The starting design was a helical minibinder of 65 residues, modelled against a predicted GntR-family transcriptional regulator of the propionate catabolism operon. All structures here were computed, and every verdict rests on a predicted interface rather than a measured affinity.

Target sequence: MNDTVGRTILEGTEGDEQTLSDRAFRQISDAIVRGEIKPGAKLSEPDLSRRLGVSRGPLREAIRRLEERRLVTRSPRLGARVVTITQEMMSETFAIREVLEGLAAREAAGRITDAQVDELYTMLQAHETQLNLGSRGYVQNGADEDFHFAIVRYSGSSSLFHLLCDEYYQLIRLYRFQHAIVSGRAQRAFIEHQRIAAAIADRDADLAEMLMRRHIQASRANMEKALRAREEQEAASVSTRRRRKS

Starting binder sequence: MEEILEKIKEAAKEGNALRVAELYQEILNEAAKEGLSPNEAWQYYASKVKKYAGKLLEYGLSLQW

Predicted structure:
């Protein structure tokens, strides 16, 4: 018997507003992260309501959730706008990530199943294929999960998932898109990921935690170095253009 | 820029996420040479890149970390 009919009716009654709010939140969040709604842009409720086919109630709730997740900021004169992430915000985020993702790696080492170990190594094989000048072999879209996200998922902790994946990863995703830091350390990061995975597979919780913390520290240092280099390039280009025009 | 967008389209057909991310960085670097910040460059190119790359760009960026 088709149970979809009963589920649809119930969702159309009470779950409809929460489902619509959840859907609007995910759609707006993804649009923000991928740049379809630009950093600093005002969130127009009438425009979003039309584009998403969602009434004001669920939409306002979705925007409130975006504010809670710090993807949107509200100011008295400018209203609700997409956040602009600063280097200071990211440095603070990496400091928090280091501790919490270290714990997630420790917890994953204690909880990961043999099947999940296979999944983790399959993900690493997909990452390696990308590194070897892409995918002459082949990479399926389904193998595109973020390594850090996967470790938090394998930890089995709902609290860590909410803090890391629902809050900080959204900010990190946005920052990655805004700045496109292709830092030249992808090979090194992969080696670090392999070491963390091996510690988790060996059930060595202390080593997994330590390796993840060091990895996040290295990632933060590389990010800060790359951002300084880009800022220097931008400043030099602006100064050169001003001198030519004057 | 149109040439870089065409290269992104080809890399996306191949599923080459790292190449997509590298080409997107080239767009931002070209904009920086013209004095545009990442936010200004994003304003100009975001919809074009999203059309061809989407989740693959996000994956390619994640491989750096």
């Amino acid at each position: 018997m088709n149970d979809t009919v009963g589920r649809t009716i119930l969702e159309g009654t009470e779950g409809d507003e929460q489902t619509l709010s959840d859907r609007a939140f995910r759609q707006i969040s993804d649009a923000i992260v991928r740049g379809e709604i630009k950093p600093g842009a005002k969130l127009s409720e009438p425009d979003l309501s039309r584009r998403l086919g969602v009434s004001r109630g669920p939409l306002r709730e979705a925007i409130r959730r975006l504010e809670e997740r710090r993807l949107v900021t509200r100011s008295p004169r400018l209203g609700a706008r997409v956040v602009t992430i600063t280097q200071e915000m990211m440095s603070e985020t990496f400091a928090i990530r280091e501790v919490l993702e270290g714990l997630a790696a420790r917890e994953a080492a204690g909880r990961i199943t043999d099947a999940q170990v296979d999944e983790l190594y399959t993900m690493l094989q997909a990452h390696e294929t990308q590194l070897n000048l892409g995918s002459r072999g082949y990479v399926q879209n389904g193998a595109d999960e973020d390594f850090h996200f996967a470790i938090v998922r394998y930890s089995g902790s709902s609290s860590l998932f909410h803090l890391l994946c629902d809050e900080y990863y959204q900010l990190i995703r946005l920052y990655r898109f805004q700045h496109a830091i292709v830092s030249g350390r992808a090979q090194r990061a992969f080696i670090e990921h392999q070491r963390i995975a091996a510690a988790i597979a060996d059930r060595d919780a202390d080593l997994a935690e330590m390796l993840m913390r060091r990895h996040i520290q290295a990632s933060r240092a590389n990010m800060e170095k790359a951002l300084r280099a880009r800022e220097e390039q931008e400043a030099a280009s602006v100064s050169t253009r001003r001198r030519r025009k004057s | 820029m149109e040439e870089i967008l065409e290269k992104i389209k080809e890399a996306a057909k191949e599923g080459n996420a790292l190449r997509v991310a590298e080409l997107y960085q080239e767009i931002l670097n070209e904009a920086a040479k013209e004095g545009l910040s990442p936010n200004e460059a994003w304003q100009y190119y975001a919809s074009k890149v999203k059309k061809y790359a989407g989740k693959l760009l996000e994956y390619g960026l994640s491989l750096q970390w």

The binder's second and fourth helices lay against target residues 176 to 183, while its third helix reached the region around target Arg34. The backbone of binder Gly15, Ala17 and Leu18 hydrogen-bonded to target Gln130, and the binder's terminal Trp65 rested on target Arg176 and Ile181. This design was the first reference, the running best on which each trial was built.

Trial 1 combined Leu28Phe, Tyr59Glu and Trp65Phe. Leu28 had touched target His179 and Ala180, and Tyr59 target His127, Gln130, Val139 and Asp144. Besides its ring contacts, Trp65 had made backbone hydrogen bonds to target His148, His193 and His215. Predicted binding with these mutations worsened. No reliable pose emerged, though a glutamate near target Asp144 may have replaced ring packing with repulsion.

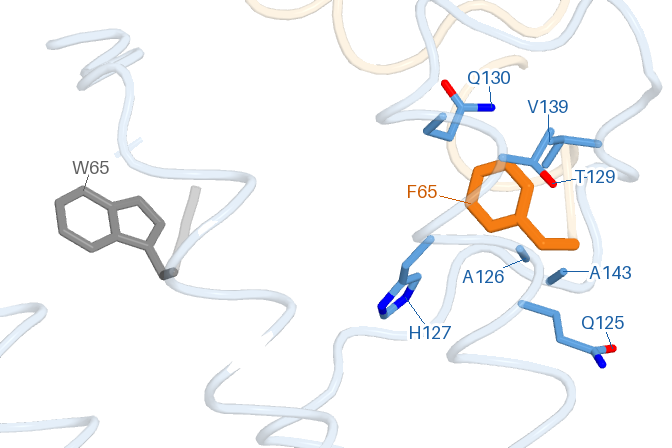
Trp65Phe overlaid on the reference pose, with the old side chain gray, the new one orange, and target residues including His127, Gln130 and Val139 blue. In every panel, a dashed line is a polar contact in that particular model; the text goes by what most predictions agree on, which may be fewer bonds.

Trial 2 paired Gly15Thr with Ala32Thr. The Gly15 backbone had bonded to target Gln130, and Ala32 had grazed target Glu234 and Ser237. This form was predicted to grip the target less tightly. Its placement was uncertain, but a branched threonine might distort a loop that glycine accommodates easily.

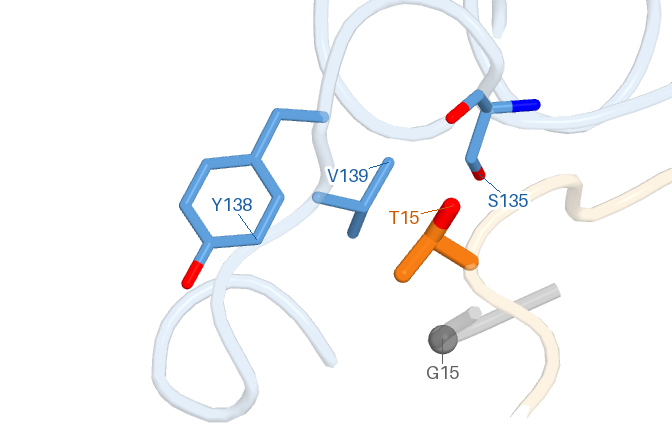
Gly15Thr on the reference pose, with target Ser135, Tyr138 and Val139.

Trial 3 made Tyr59Leu, changing the ring against target His127 and Val139, and Ser62Glu, at a light contact with target Asp146 and Arg176. Computed binding came out weaker than for the reference, with no dependable geometry. Losing the flat ring or adding an acid beside target Asp146 could each have contributed.

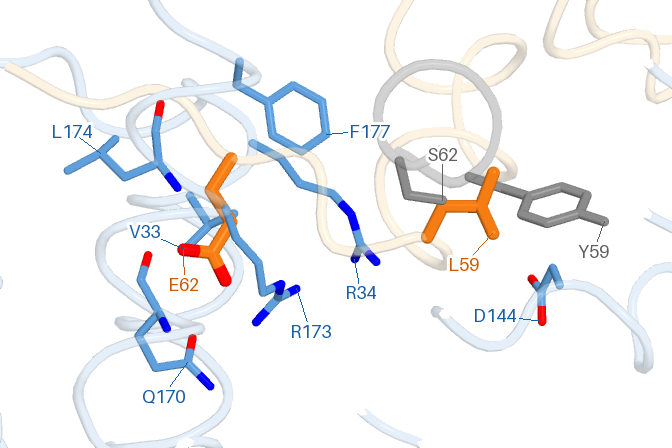
Tyr59Leu and Ser62Glu on the reference pose, with target Asp144, Arg173 and Phe177.

Trial 4 introduced Leu18Tyr, Leu36Ala and Leu63Ile. Leu18 had rested on target Leu131, Leu36 had brushed target Glu234, and Leu63 had lain against target His127 and Gln130. The variant was expected to bind less avidly than the reference. Its contacts were unresolved; possibly the surface around target Gln130 suited leucine better than a larger or differently branched side chain.

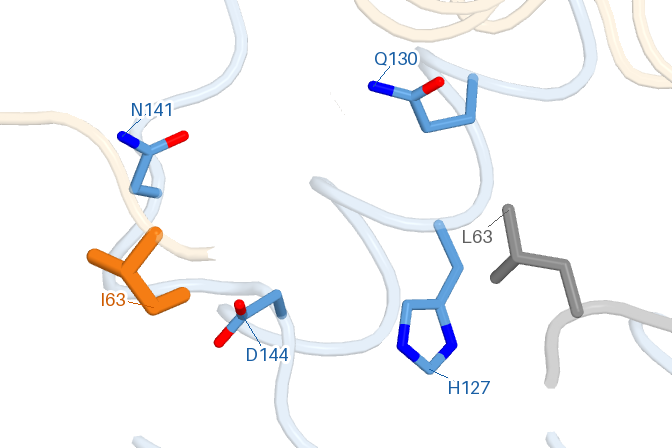
Leu63Ile on the reference pose, with target His127 and Gln130.

Trial 5 combined Lys55Leu, Tyr59Asp and Gln64Phe. Lys55 had skimmed target Arg34 and Asp144, Tyr59 had covered the target's His127 patch, and Gln64 had touched target Val182 and bonded to the target Ser183 backbone. Modelled binding worsened, and no clear pose was found. Aspartate, like glutamate and leucine earlier, removed the ring at binder position 59, a plausible shared cost.

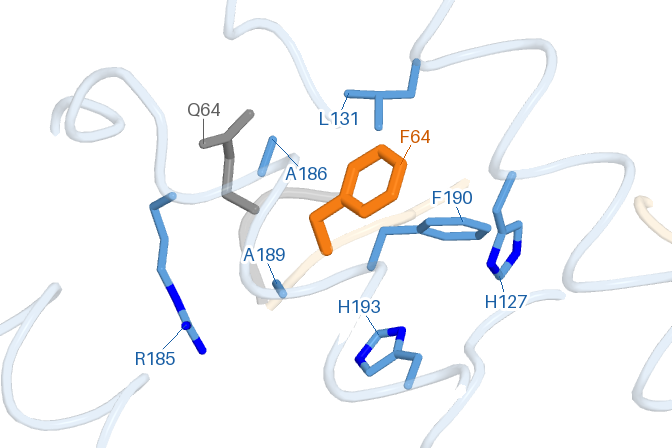
Gln64Phe with target Arg185, Ala186 and Phe190.

Trial 6 made Glu22Leu, Asn29Glu and Ser62Lys. The old contacts were all faint: Glu22 with target Val182, Asn29 with target Arg230 and Gln233, and Ser62 with target Asp146 and Arg176. This form gripped less tightly in the prediction and could not be placed reliably. Both charges at binder position 62 had now accompanied losses, perhaps reflecting limited room.

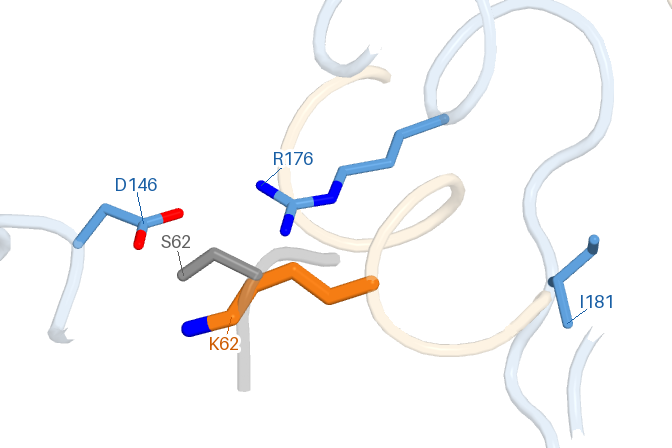
Ser62Lys on the reference pose, with target Asp146, Arg176 and Ile181.

Trial 7 paired Tyr24Phe with Ala32Ser. Tyr24 had hydrogen-bonded to the target Phe177 backbone and leaned on target Ala180, while Ala32 had just reached target Glu234. Predicted binding came out weaker than for the reference. There was no trustworthy pose, but phenylalanine lacks the hydroxyl for that bond, a likely cost.

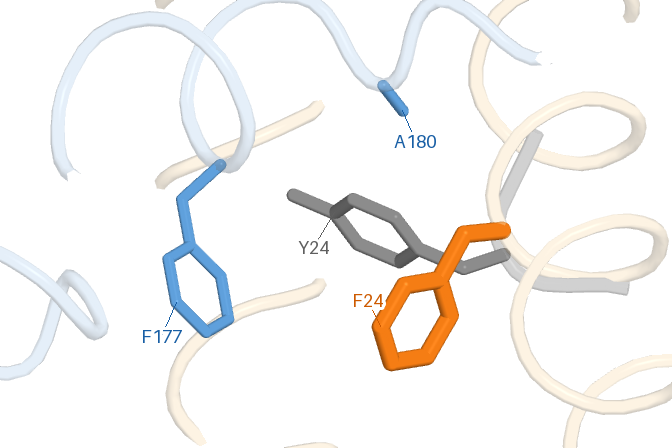
Tyr24Phe on the reference pose, with target Phe177 and Ala180.

Trial 8 introduced Leu28Ser and Ala46Glu. Leu28 had met target His179 and Ala180, whereas Ala46 had no regular partner. This binder was expected to bind less avidly than the reference. Its position was undetermined; serine may have given up useful nonpolar packing, though the added charge could also have mattered.

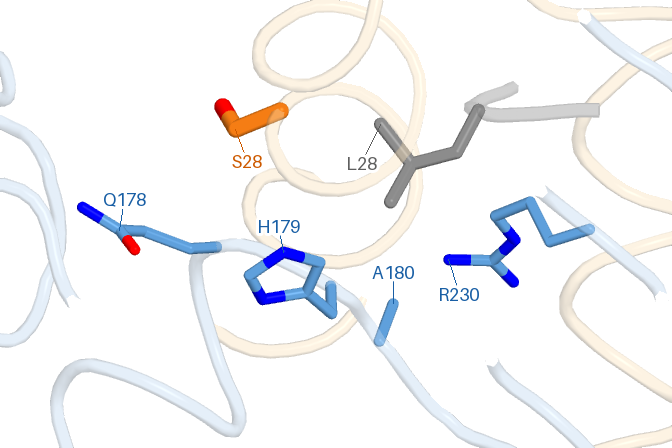
Leu28Ser on the reference pose, with target His179, Ala180 and Arg230.

Trial 9 made Asn29Ser and Lys55Arg. Asn29 had lightly touched target Arg230 and Gln233, and Lys55 target Arg34 and Asp144. Predicted binding held, and the reference stayed unchanged. Ser29 grazed target Gln233, Arg55 approached the like charge of target Arg34, and binder Trp42 gained contact with target Gln178. These marginal positions seemed to tolerate conservative changes.

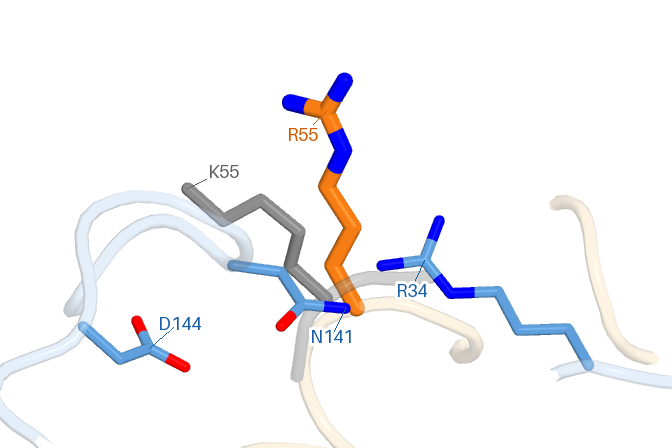
Lys55Arg with target Arg34, Asn141 and Asp144.

Trial 10 combined Gln25Met, Ala46Asn and Trp65His. Gln25 had bonded to the target Val182 backbone, Ala46 had lacked a lasting contact, and Trp65 had pressed on target Arg176 and Ile181. This form was computed to grip less tightly, without a settled pose. Methionine's lack of an amide and histidine's smaller ring were both possible causes.

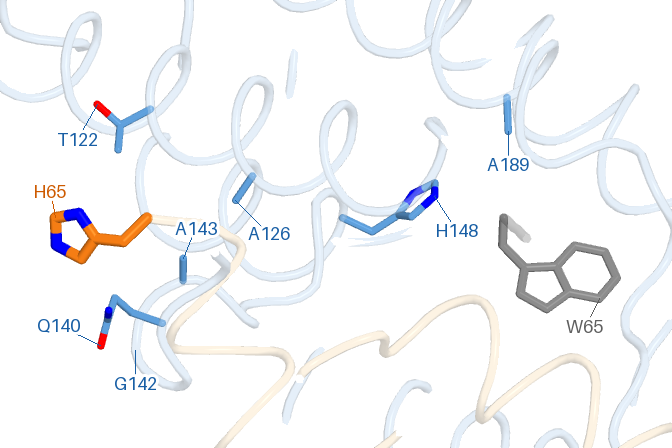
Trp65His on the reference pose, with target Ala143, His148 and Ala189.

Trial 11 introduced Asn39Asp, Glu58Phe and Gln64Phe. Asn39 had touched target Pro39, Glu58 had formed salt bridges with target Arg34 and Arg173, and Gln64 had engaged target Val182 and Ser183. Modelled binding came out weaker than for the reference. New contacts could not be assigned, but removing an acid from beside the arginines was plausibly costly.

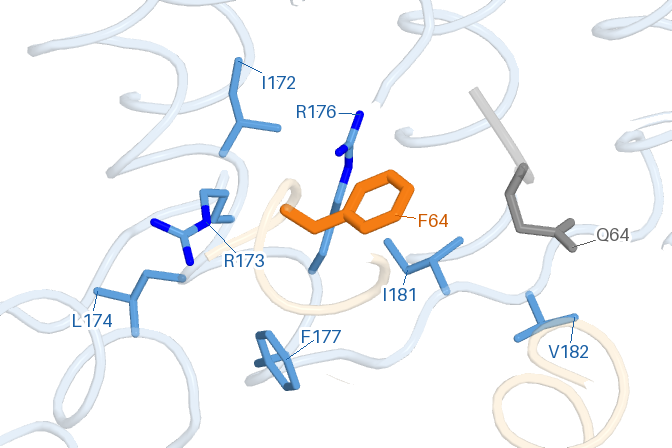
Gln64Phe on the reference pose, with target Arg176, Ile181 and Val182.

Trial 12 paired Ala21Ile with Leu61Gly. Ala21 had brushed target Val182, and Leu61 had nestled against target Arg176, Phe177 and Ala180. The variant was expected to bind less avidly than the reference, and its pose was unclear. Glycine probably removed hydrophobic packing and loosened the helix.

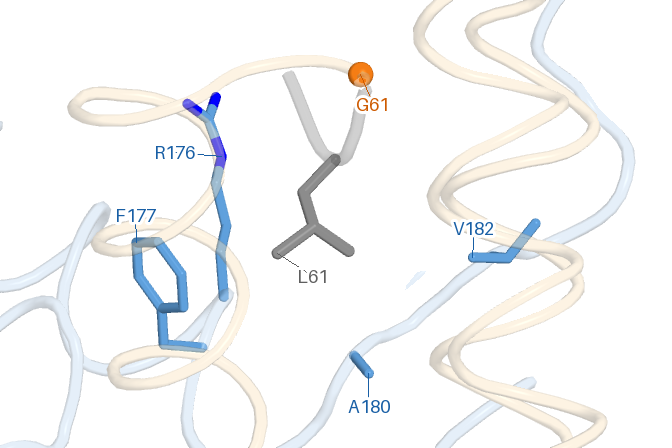
Leu61Gly on the reference pose, with target Arg176, Phe177 and Ala180.

Trial 13 made Ala32Val and Leu36Lys. Both old residues had grazed target Glu234, and Ala32 also target Ser237. Predicted binding improved, and this variant became the reference. Neither new side chain kept a consistent target contact, although binder Trp42 gained packing against target Leu174 and Gln178. Contacts at the mutated positions did not explain the gain.

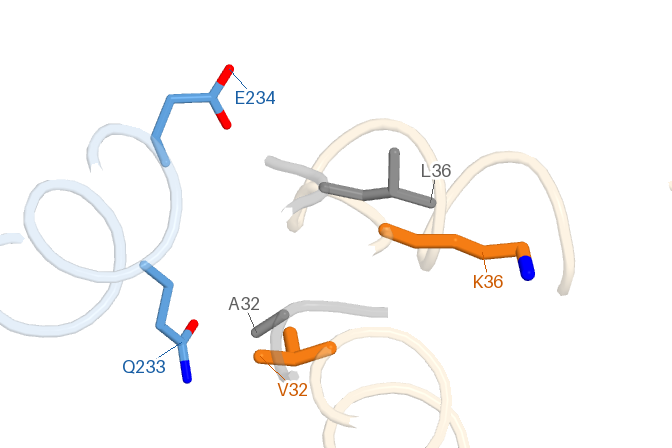
Ala32Val and Leu36Lys with target Gln233 and Glu234.

Trial 14 added Glu34Arg, Lys50Ala and Tyr59Phe. Binder Glu34 had no stable target partner, and Lys50 had formed a salt bridge with target Glu36. Tyr59 had touched target His127, Gln130 and Asp144 and bonded to the target Ala143 backbone. This form was predicted to grip far more tightly and became the reference.

Binder Arg34 likewise found no partner, Ala50 lay against target Arg34, and Phe59 kept the ring contacts while adding target Val139. Binder Ser47 and Ser62 gained contacts with target Glu36 and Asp146, respectively, and binder Gln25 bonded to the target His179 backbone, while binder Asn16 lost target Leu133. A smaller residue at 50 and a less polar ring at 59 may have allowed closer seating, but no mutation was tested alone.

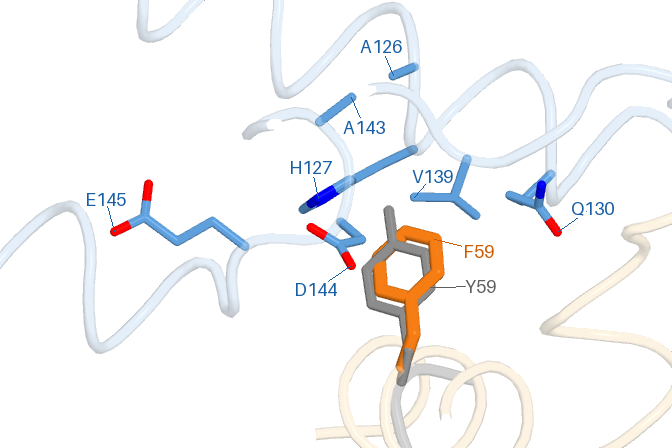
Tyr59Phe with target His127, Gln130, Val139 and Asp144.

Trial 15 combined Leu28Met, Trp42Tyr and Trp65Tyr. In the reference, Leu28 touched target Arg230, Trp42 spanned target residues from Val33 and Arg34 to Leu174 and Phe177, and Trp65 sat among target Phe94, Tyr175, Arg176, Ile181, Ser219 and Met223. Computed binding came out weaker than for the reference. Met28 only brushed target Phe177. Tyr42 added a bond to the target Ile32 backbone but lost packing on target Val33, Arg34 and Leu174, and Tyr65 lost target Phe94, Tyr175 and Ser219. The smaller rings probably filled these sites less completely.

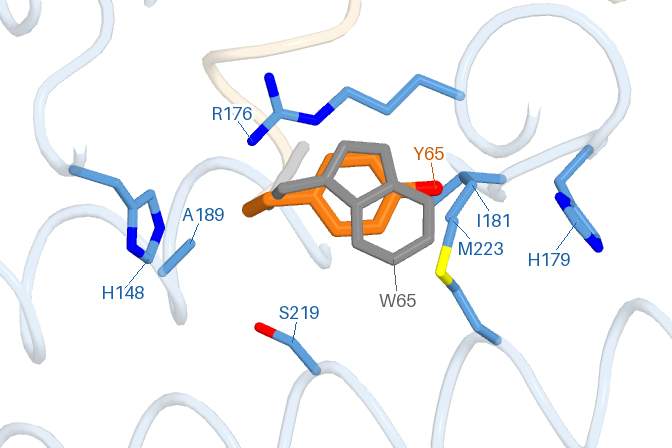
Trp65Tyr with target His148, Arg176, Ile181 and Met223.

The best design came from trial 14 and carried Ala32Val, Glu34Arg, Leu36Lys, Lys50Ala and Tyr59Phe. It had a confidently modelled interface and was predicted to bind far better than the start.

Final binder sequence: MEEILEKIKEAAKEGNALRVAELYQEILNEAVKRGKSPNEAWQYYASKVAKYAGKLLEFGLSLQW

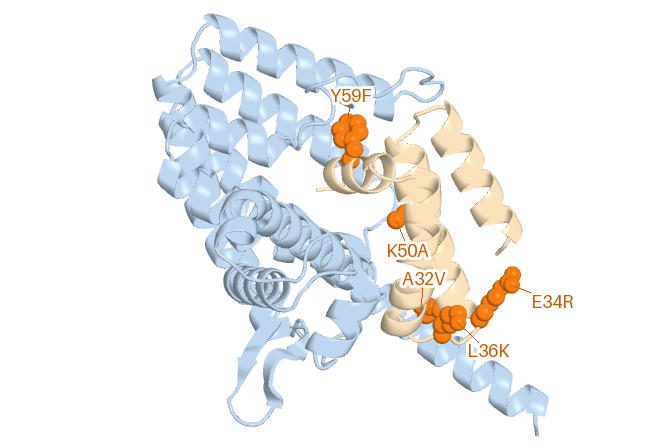
The final complex, with the target pale blue, the binder pale orange, and side chains that differ from the start as orange spheres.

Because mutations always came in groups, the preferences at single positions remained inferences. The predictions favored tryptophan at binder positions 42 and 65, the first bridging target Val33 and Phe177 and the second reaching target Phe94 and Met223. They favored an aromatic ring at 59, with phenylalanine in the best design, and leucines at 18, 28, 61 and 63. Polar support came from the binder's Gly15 loop at target Gln130, from Tyr24 and Gln25 bonding to target backbone, and from Glu58 pairing with target Arg173. Small residues suited binder positions 46, 50 and 62. The changes to avoid were shrinking either tryptophan, removing the ring at 59 or the hydroxyl at 24, stripping the contact leucines, and placing a long charged side chain at 62 or phenylalanine at 64.